Nanobody variants against an HTH marR-type domain-containing protein from unclassified Candidatus Micrarchaeota

Target sequence: MDNLRPLLKLKACRSILALKDVTQEWYISKLAGQSEATYVFTTCLVRKLQNLGLVECKPKGRAKIVKLTEKGMSLANSLEDMVKLTKLSANP

Starting nanobody, numbered sequentially along the chain: EVQLQASGGGLVQAGGSLRLSCAASRSISELWYTGWYRQAPGKQRELVASIFLRGLTNYPDSVKGRFAISRDNAENTVYLQMNSLKPEDTAVYYCNTQEEWGDAFWGQGTQVTVSS

Predicted complex (target, then binder):
Amino acid sequence: MDNLRPLLKLKACRSILALKDVTQEWYISKLAGQSEATYVFTTCLVRKLQNLGLVECKPKGRAKIVKLTEKGMSLANSLEDMVKLTKLSANP
Amino acid sequence: EVQLQASGGGLVQAGGSLRLSCAASRSISELWYTGWYRQAPGKQRELVASIFLRGLTNYPDSVKGRFAISRDNAENTVYLQMNSLKPEDTAVYYCNTQEEWGDAFWGQGTQVTVSS
């Protein structure tokens, strides 16, 4: 539960789901913008995800590029399934 | 640089099948990610299938159970098997490949048209 709780916050879920789009180059400020989160929140989230083996990061110039690992993509798929279940009551 | 040739599109009746091919100019064992995308006129390009180097596949709900992505390392080709086709699957289909920490490459589109 301790490692899961911060990942279930709305802005964390938005960030993890955004990373599923592998055609985008996800530097920290872009990910924060997409998730409507602060840069500091997103940096802390990425650090937690990296410690759990869910993302990898590579510096590119002054930016840090973030990608899901395959473990991270599997988690993102599970989160997406949870989100879809909550939308069924609003979708006919 | 990786060059991609997408092929296999065409006209098919609803309920029919097509297999798209995305042939790469070099070994696909160096390609961390391959995805098939489609774009209908006036709409945004959307993912329809992807496969990662270690075999993880992903599909949106709109095609899950109907489309299957696979790779053939000997042919340097990634395939998209499309079954139970519907008119809403009508679009130009593109393949995209990526090196893990390198560049992304797009193929030319192949038109898929599904008539009712």
């Amino acid at each position: 539960m301790d490692n899961l709780r911060p990942l279930l916050k709305l802005k964390a879920c938005r960030s993890i789901l955004a990373l599923k789009d592998v055609t985008q180059e996800w530097y920290i400020s872009k990910l924060a913008g997409q998730s409507e989160a602060t840069y500091v929140f997103t940096t802390c989230l990425v650090r937690k995800l990296q410690n759990l083996g869910l993302v990898e990061c590579k510096p590119k110039g002054r930016a840090k590029i973030v990608k899901l690992t395959e473990k991270g993509m599997s988690l993102a798929n599970s989160l997406e399934d949870m989100v879809k279940l909550t939308k069924l009551s609003a979708n006919p | 640089e990786v060059q991609l040739q997408a092929s296999g599109g065409g006209l098919v009746q609803a309920g029919g099948s097509l297999r798209l091919s995305c042939a790469a100019s070099r070994s696909i064992s160096e390609l961390w990610y391959t995805g098939w995308y489609r774009q209908a006129p006036g709409k945004q390009r959307e993912l329809v299938a992807s496969i990662f180097l270690r075999g993880l596949t992903n599909y949106p709900d709109s095609v899950k159970g109907r489309f299957a992505i696979s790779r053939d390392n000997a042919e340097n080709t990634v395939y998209l098997q499309m079954n139970s086709l519907k008119p809403e699957d009508t679009a130009v289909y593109y393949c995209n490949t990526q090196e893990e920490w390198g560049d992304a490459f797009w193929g030319q589109g192949t038109q898929v048209t599904v008539s009712s």

Every structure here is predicted, and the binding outcomes are computed from those structures, not measured.

Variant 1. The replacements are W32R in CDR1, F52L in CDR2 and Q98H in CDR3. W32 rests on target V22 and K67, F52 on target E70 and M73, and Q98 hydrogen-bonds to the V22 backbone. With these changes, the binder likely ranks below the parent sequence (the best design so far). No reliable binding pose emerges, and the blame cannot be divided among the three.

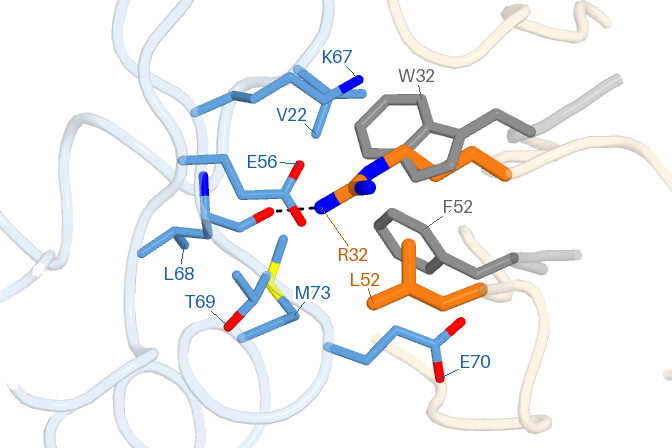
W32R and F52L near target V22, K67, E70 and M73, with old side chains gray, new ones orange and target residues blue. Each close-up shows one of several predicted models, with close polar atoms joined by dashes; the discussion ignores those that don't recur across predictions.

Variant 2. L56I and N58S change CDR2, where L56 lies against target M73 and N58 hydrogen-bonds to target N77. Following these replacements, the binder is predicted to bind less tightly. The model cannot place it with confidence. Serine may be too short, or isoleucine's branch may fit poorly.

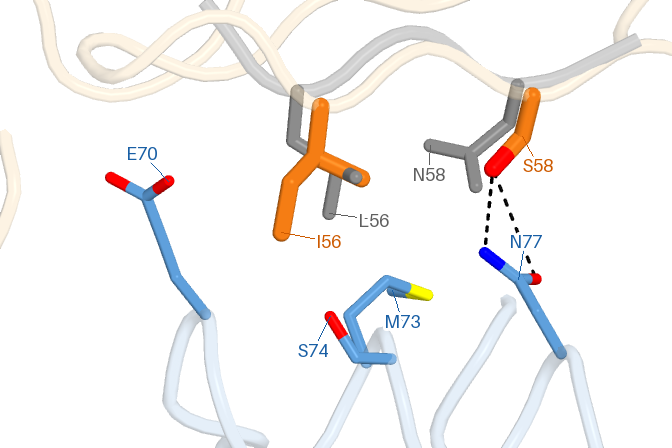
L56I and N58S beside target E70, M73, S74 and N77.

Variant 3. F52V and W101G alter the residue on target E70 and M73 and the CDR3 tryptophan spanning target E56, C57, K58, I65 and K67. Carrying both, the binder is expected to bind worse than the parent sequence. Its pose is uncertain, plausibly because so much packing surface is removed.

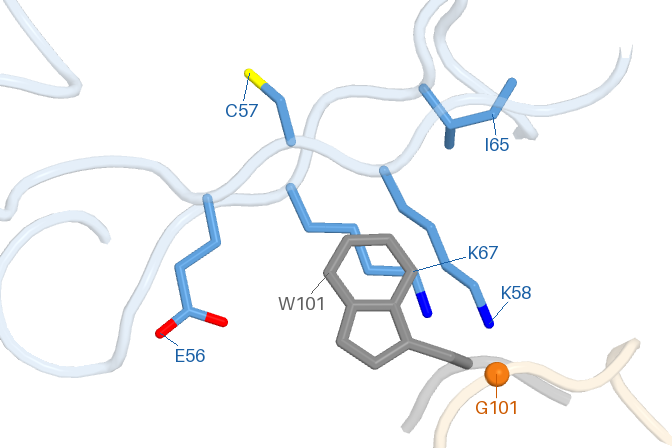
W101G, overlaid on the parent pose, with target E56, C57, K58, I65 and K67.

Variant 4. Y33R replaces a CDR1 tyrosine that leans on target V22. The computed read is a probable loss in affinity. No dependable pose results, and a charged arginine seems a poor substitute for a ring against this nonpolar loop residue.

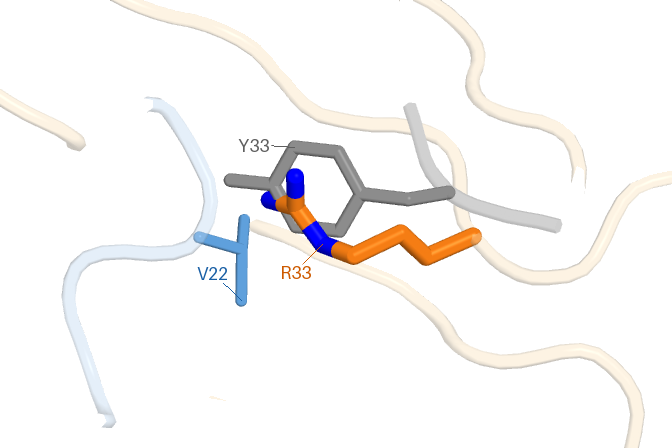
Y33R next to target V22.

Variant 5. F52R changes only the phenylalanine covering target E70 and M73. The predicted verdict is that it destabilizes binding. The binder has no well-defined placement. Although E70 is acidic, the site may need nonpolar packing more than an opposite charge.

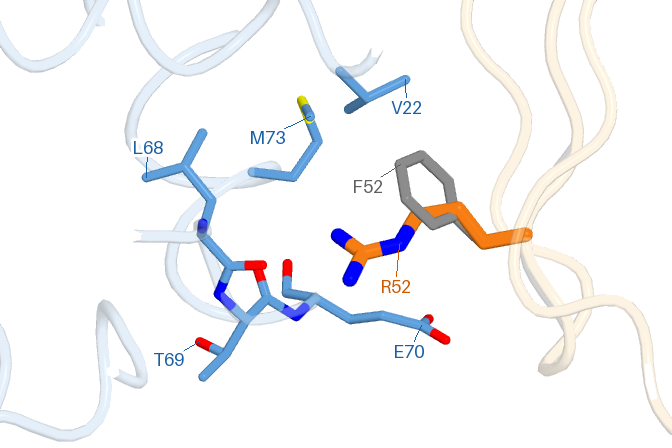
F52R among target V22, L68, T69, E70 and M73.

Variant 6. L31I changes a CDR1 residue with no consistent target contact, and N58T changes the hydrogen-bond partner of target N77. Seemingly, this variant's modelled affinity is higher than that of the parent sequence. T58 keeps the hydrogen bond and I31 stays off the target, so the contacts do not explain the gain. Both replacements are carried forward.

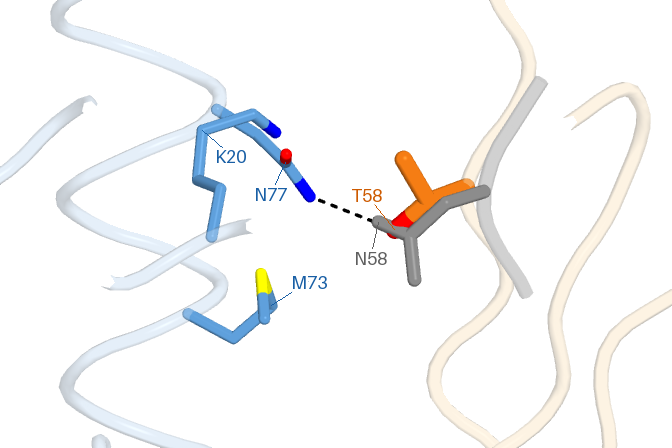
N58T with target K20, M73 and N77.

Variant 7. W32M, F52L and E100V are combined. W32 touches target V22 and K67, and F52 target E70 and M73. In CDR3, E100 makes a backbone hydrogen bond to K67 but sits near the like-charged target E56. With these replacements, the binder likely ranks far below the parent sequence. No convincing pose is found. As in variant 1, two aromatic contacts are removed together, which may be the cost.

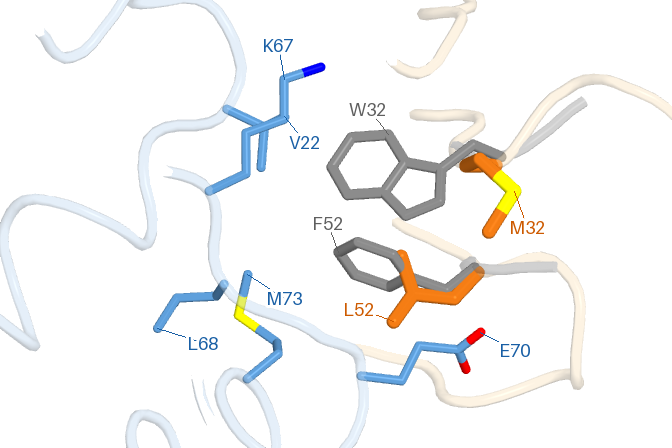
F52L and W32M, overlaid on the parent pose, near target V22, K67, E70 and M73.

Variant 8. F52W, L53Y and R54M change consecutive CDR2 residues. F52 covers target E70 and M73, L53 grazes E70, and R54 lies against E70 and bonds to it through the backbone. Following these changes, the binder is expected to bind far less tightly. The pose is unresolved, and the larger rings may crowd the target helix.

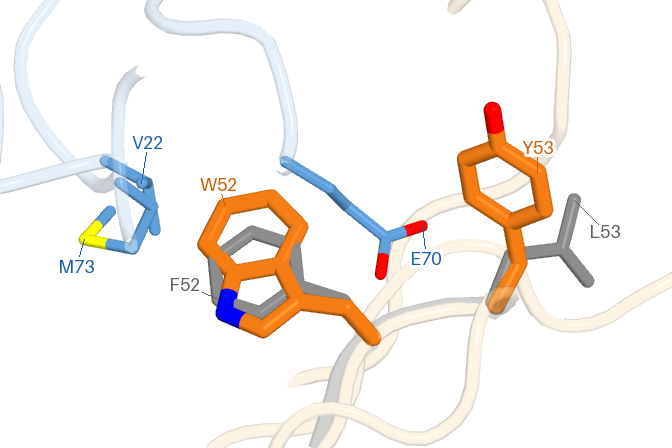
F52W and L53Y, overlaid on the parent pose, with target V22, E70 and M73.

Variant 9. G55D and L56I replace a CDR2 glycine that brushes target E70 and the leucine on target M73. Carrying them, the binder is predicted to bind far worse than the parent sequence. It lacks a trustworthy pose. L56I, shared with variant 2, is a suspect, though it is never tested alone.

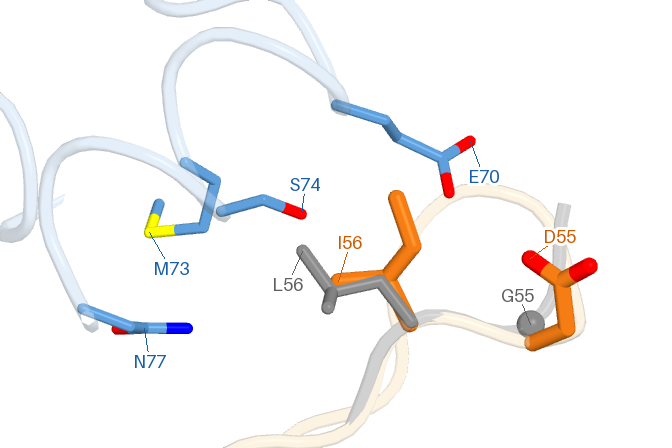
L56I and G55D, overlaid on the parent pose, beside target E70, M73, S74 and N77.

Variant 10. F52M is a single replacement of the ring on target E70 and M73. The read from the models is probably a large gain in affinity. M52 keeps both contacts, while G55 gains a backbone hydrogen bond to E70, L56 reaches target S74, and T58 packs against target N77. A flexible, unbranched, nonpolar side chain may let CDR2 settle closer to the helix. F52M is carried forward.

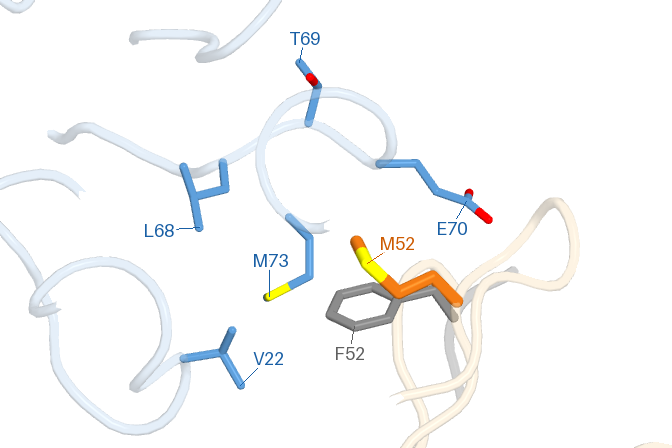
F52M among target V22, L68, T69, E70 and M73.

Variant 11. The replacements are L53K, R54Q and E100L. L53 grazes target E70, R54 contacts E70 and bonds to it through the backbone, and E100 bonds to target K67 while lying near the acidic E56. The predicted verdict is that the set stabilizes binding. K53 and Q54 keep the old contacts, and L100 retains the backbone bond and adds packing on K67. Binder D61 also no longer sits close to target D81. Relief of charge repulsion may help, but no replacement is isolated. All three are carried forward.

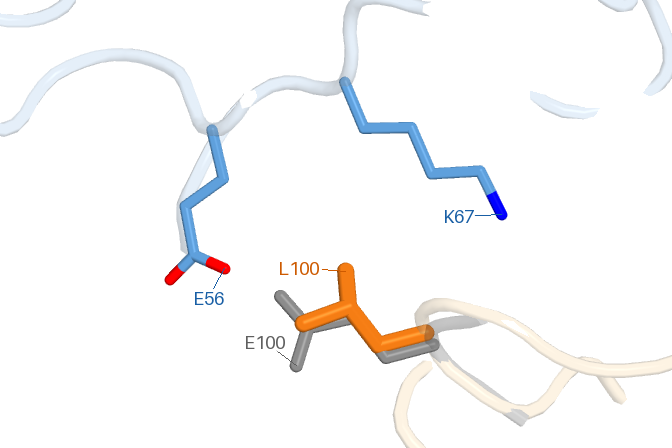
E100L beside target E56 and K67.

Variant 12. Q98M replaces the glutamine that touches target V22 and hydrogen-bonds to its backbone. Its predicted affinity is seemingly about the same as that of the parent sequence. M98 loses the bond but keeps the packing, suggesting that the bond is dispensable. The parent sequence is unchanged.

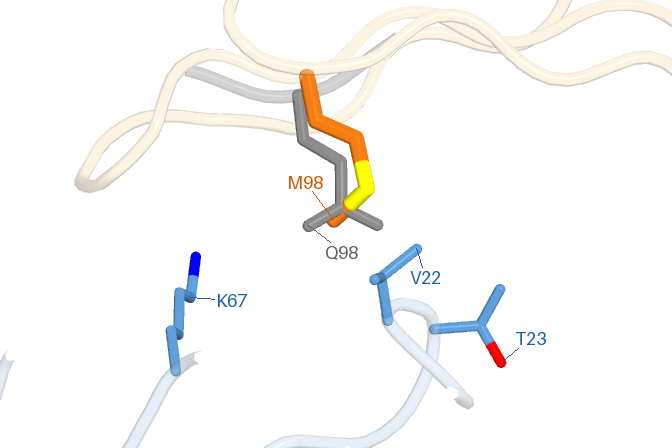
Q98M with target V22, T23 and K67.

Variant 13. T58V and L100R are paired. T58 both touches and hydrogen-bonds to target N77, and L100 lies along target K67. With these replacements, the binder likely ranks far below the parent sequence. R100 gains a salt bridge to target E56 and a hydrogen bond to the target L68 backbone, but no longer packs on K67. V58 only skims target K20, M73 and N77, and G55 loses its bond to target E70. Removing the threonine hydroxyl may loosen CDR2 more than the new polar contacts can repay.

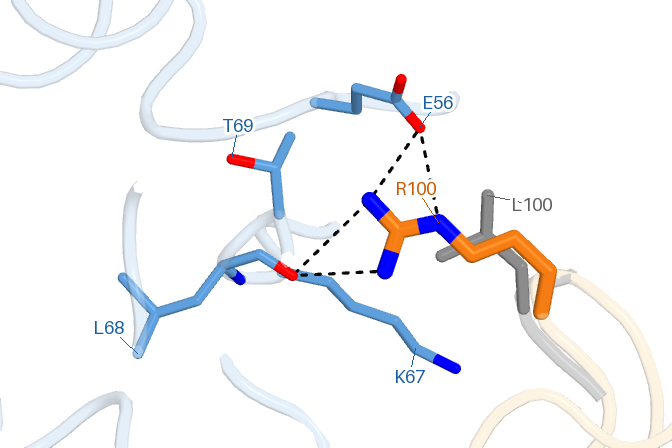
L100R with target E56, K67, L68 and T69.

Variant 14. E30S and T34H change CDR1 residues with no lasting target contact, and G55D changes the glycine whose backbone bonds to target E70. Following these replacements, the binder is expected to bind about as tightly as the parent sequence. S30 and H34 stay off the target and D55 keeps the bond, presumably because it needs only the main chain. This points further toward L56I in variant 9, although the parent differs. None is retained.

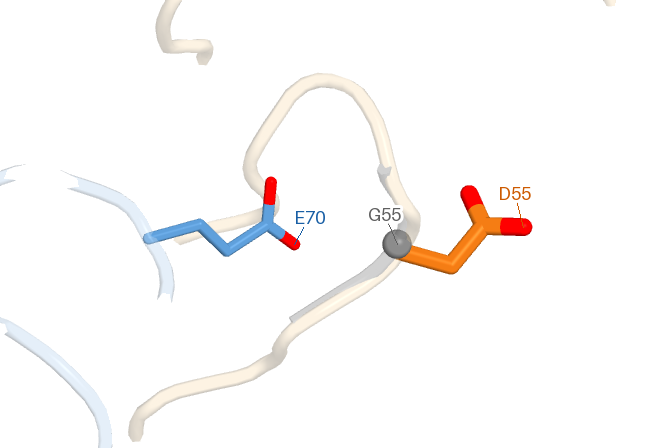
G55D next to target E70.

Variant 15. M52F restores the original residue on target E70 and M73, and K53R changes a lysine at the edge of E70. Carrying both, the binder is predicted to bind worse than the parent sequence. Both positions keep their contacts, but L100 stops packing on target K67. The result agrees with a preference for methionine at 52, though K53R may contribute.

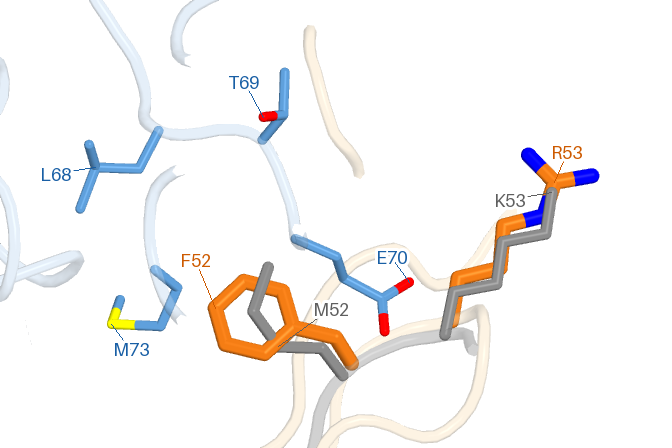
M52F and K53R near target L68, T69, E70 and M73.

Variant 16. G55R, Q98L and L100W replace residues that hydrogen-bond to target E70, V22 and K67, respectively. The computed read is probably a loss in affinity. R55 keeps its backbone bond. W100 keeps the K67 contacts and adds packing and a hydrogen bond with target E56. L98 touches V22 without bonding, as the tolerated M98 does, so the contacts leave the decline unexplained.

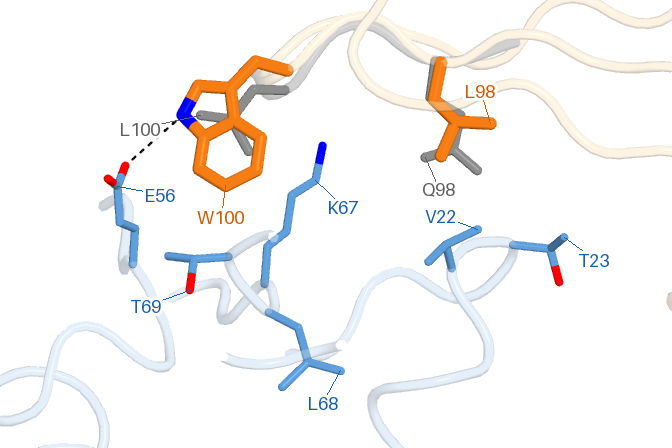
L100W and Q98L with target V22, T23, E56, K67, L68 and T69.

Variant 17. E99W replaces a CDR3 glutamate in marginal contact with target K67. The predicted verdict is roughly neutral for binding. W99 is just as peripheral, which probably explains the tolerance. Elsewhere, W32 gains a hydrogen bond to the target L68 backbone and D61 stops packing on target K84. The replacement is not retained.

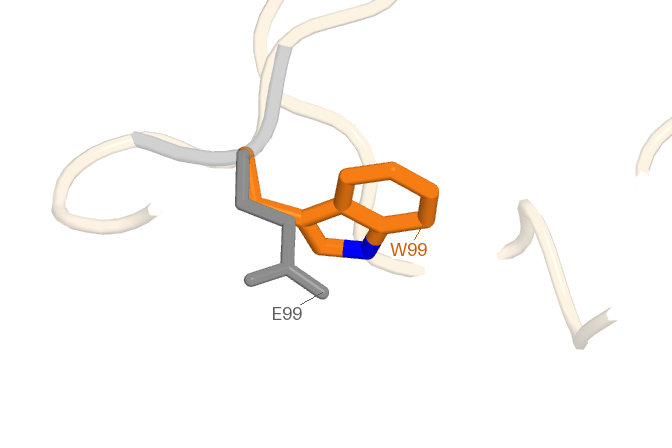
E99W, with no target residue near enough to be drawn.

The best design overall is variant 11, which carries L31I, F52M, L53K, R54Q, N58T and E100L. It is predicted to bind far better than the starting nanobody, with moderate confidence in its interface.

Final sequence: EVQLQASGGGLVQAGGSLRLSCAASRSISEIWYTGWYRQAPGKQRELVASIMKQGLTTYPDSVKGRFAISRDNAENTVYLQMNSLKPEDTAVYYCNTQELWGDAFWGQGTQVTVSS

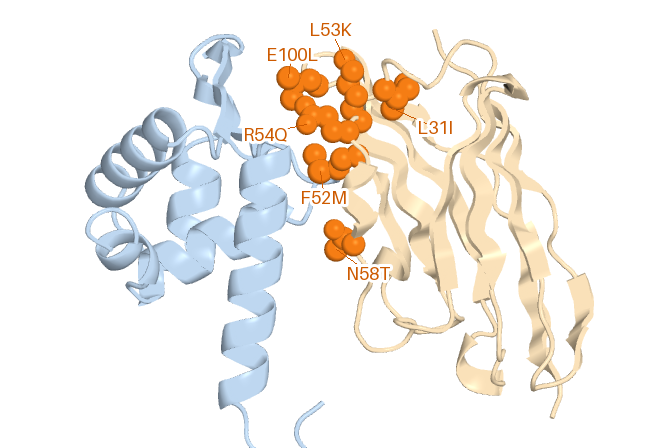
The final complex, with the target pale blue, the binder pale orange and side chains that differ from the start as orange spheres.

The predictions favor a CDR2 that lies close along the target helix bearing E70, M73, S74 and N77. Methionine at binder position 52 is the clearest preference. It is accompanied by leucine at 56, backbone hydrogen bonds from positions 54 to 56 to E70, and a small hydrogen-bonding threonine at 58 facing N77.

Around target V22, T23 and the strands, the favored design keeps the aromatic W32, Y33 and W101, along with framework Y37 and W106, which are never varied. Leucine at 100 packs on target K67 without placing an acid near E56, and framework D61 forms a salt bridge with target K84. Binder positions 30, 34 and 99 appear tolerant, and 98 accepts methionine.

The predictions argue against arginine at 33 or 52. Less directly, because they appear only in combinations, they also disfavor isoleucine at 56, serine or valine at 58, and the loss of W32 or W101. Extra polar contacts to target E56 do not by themselves signal a better design.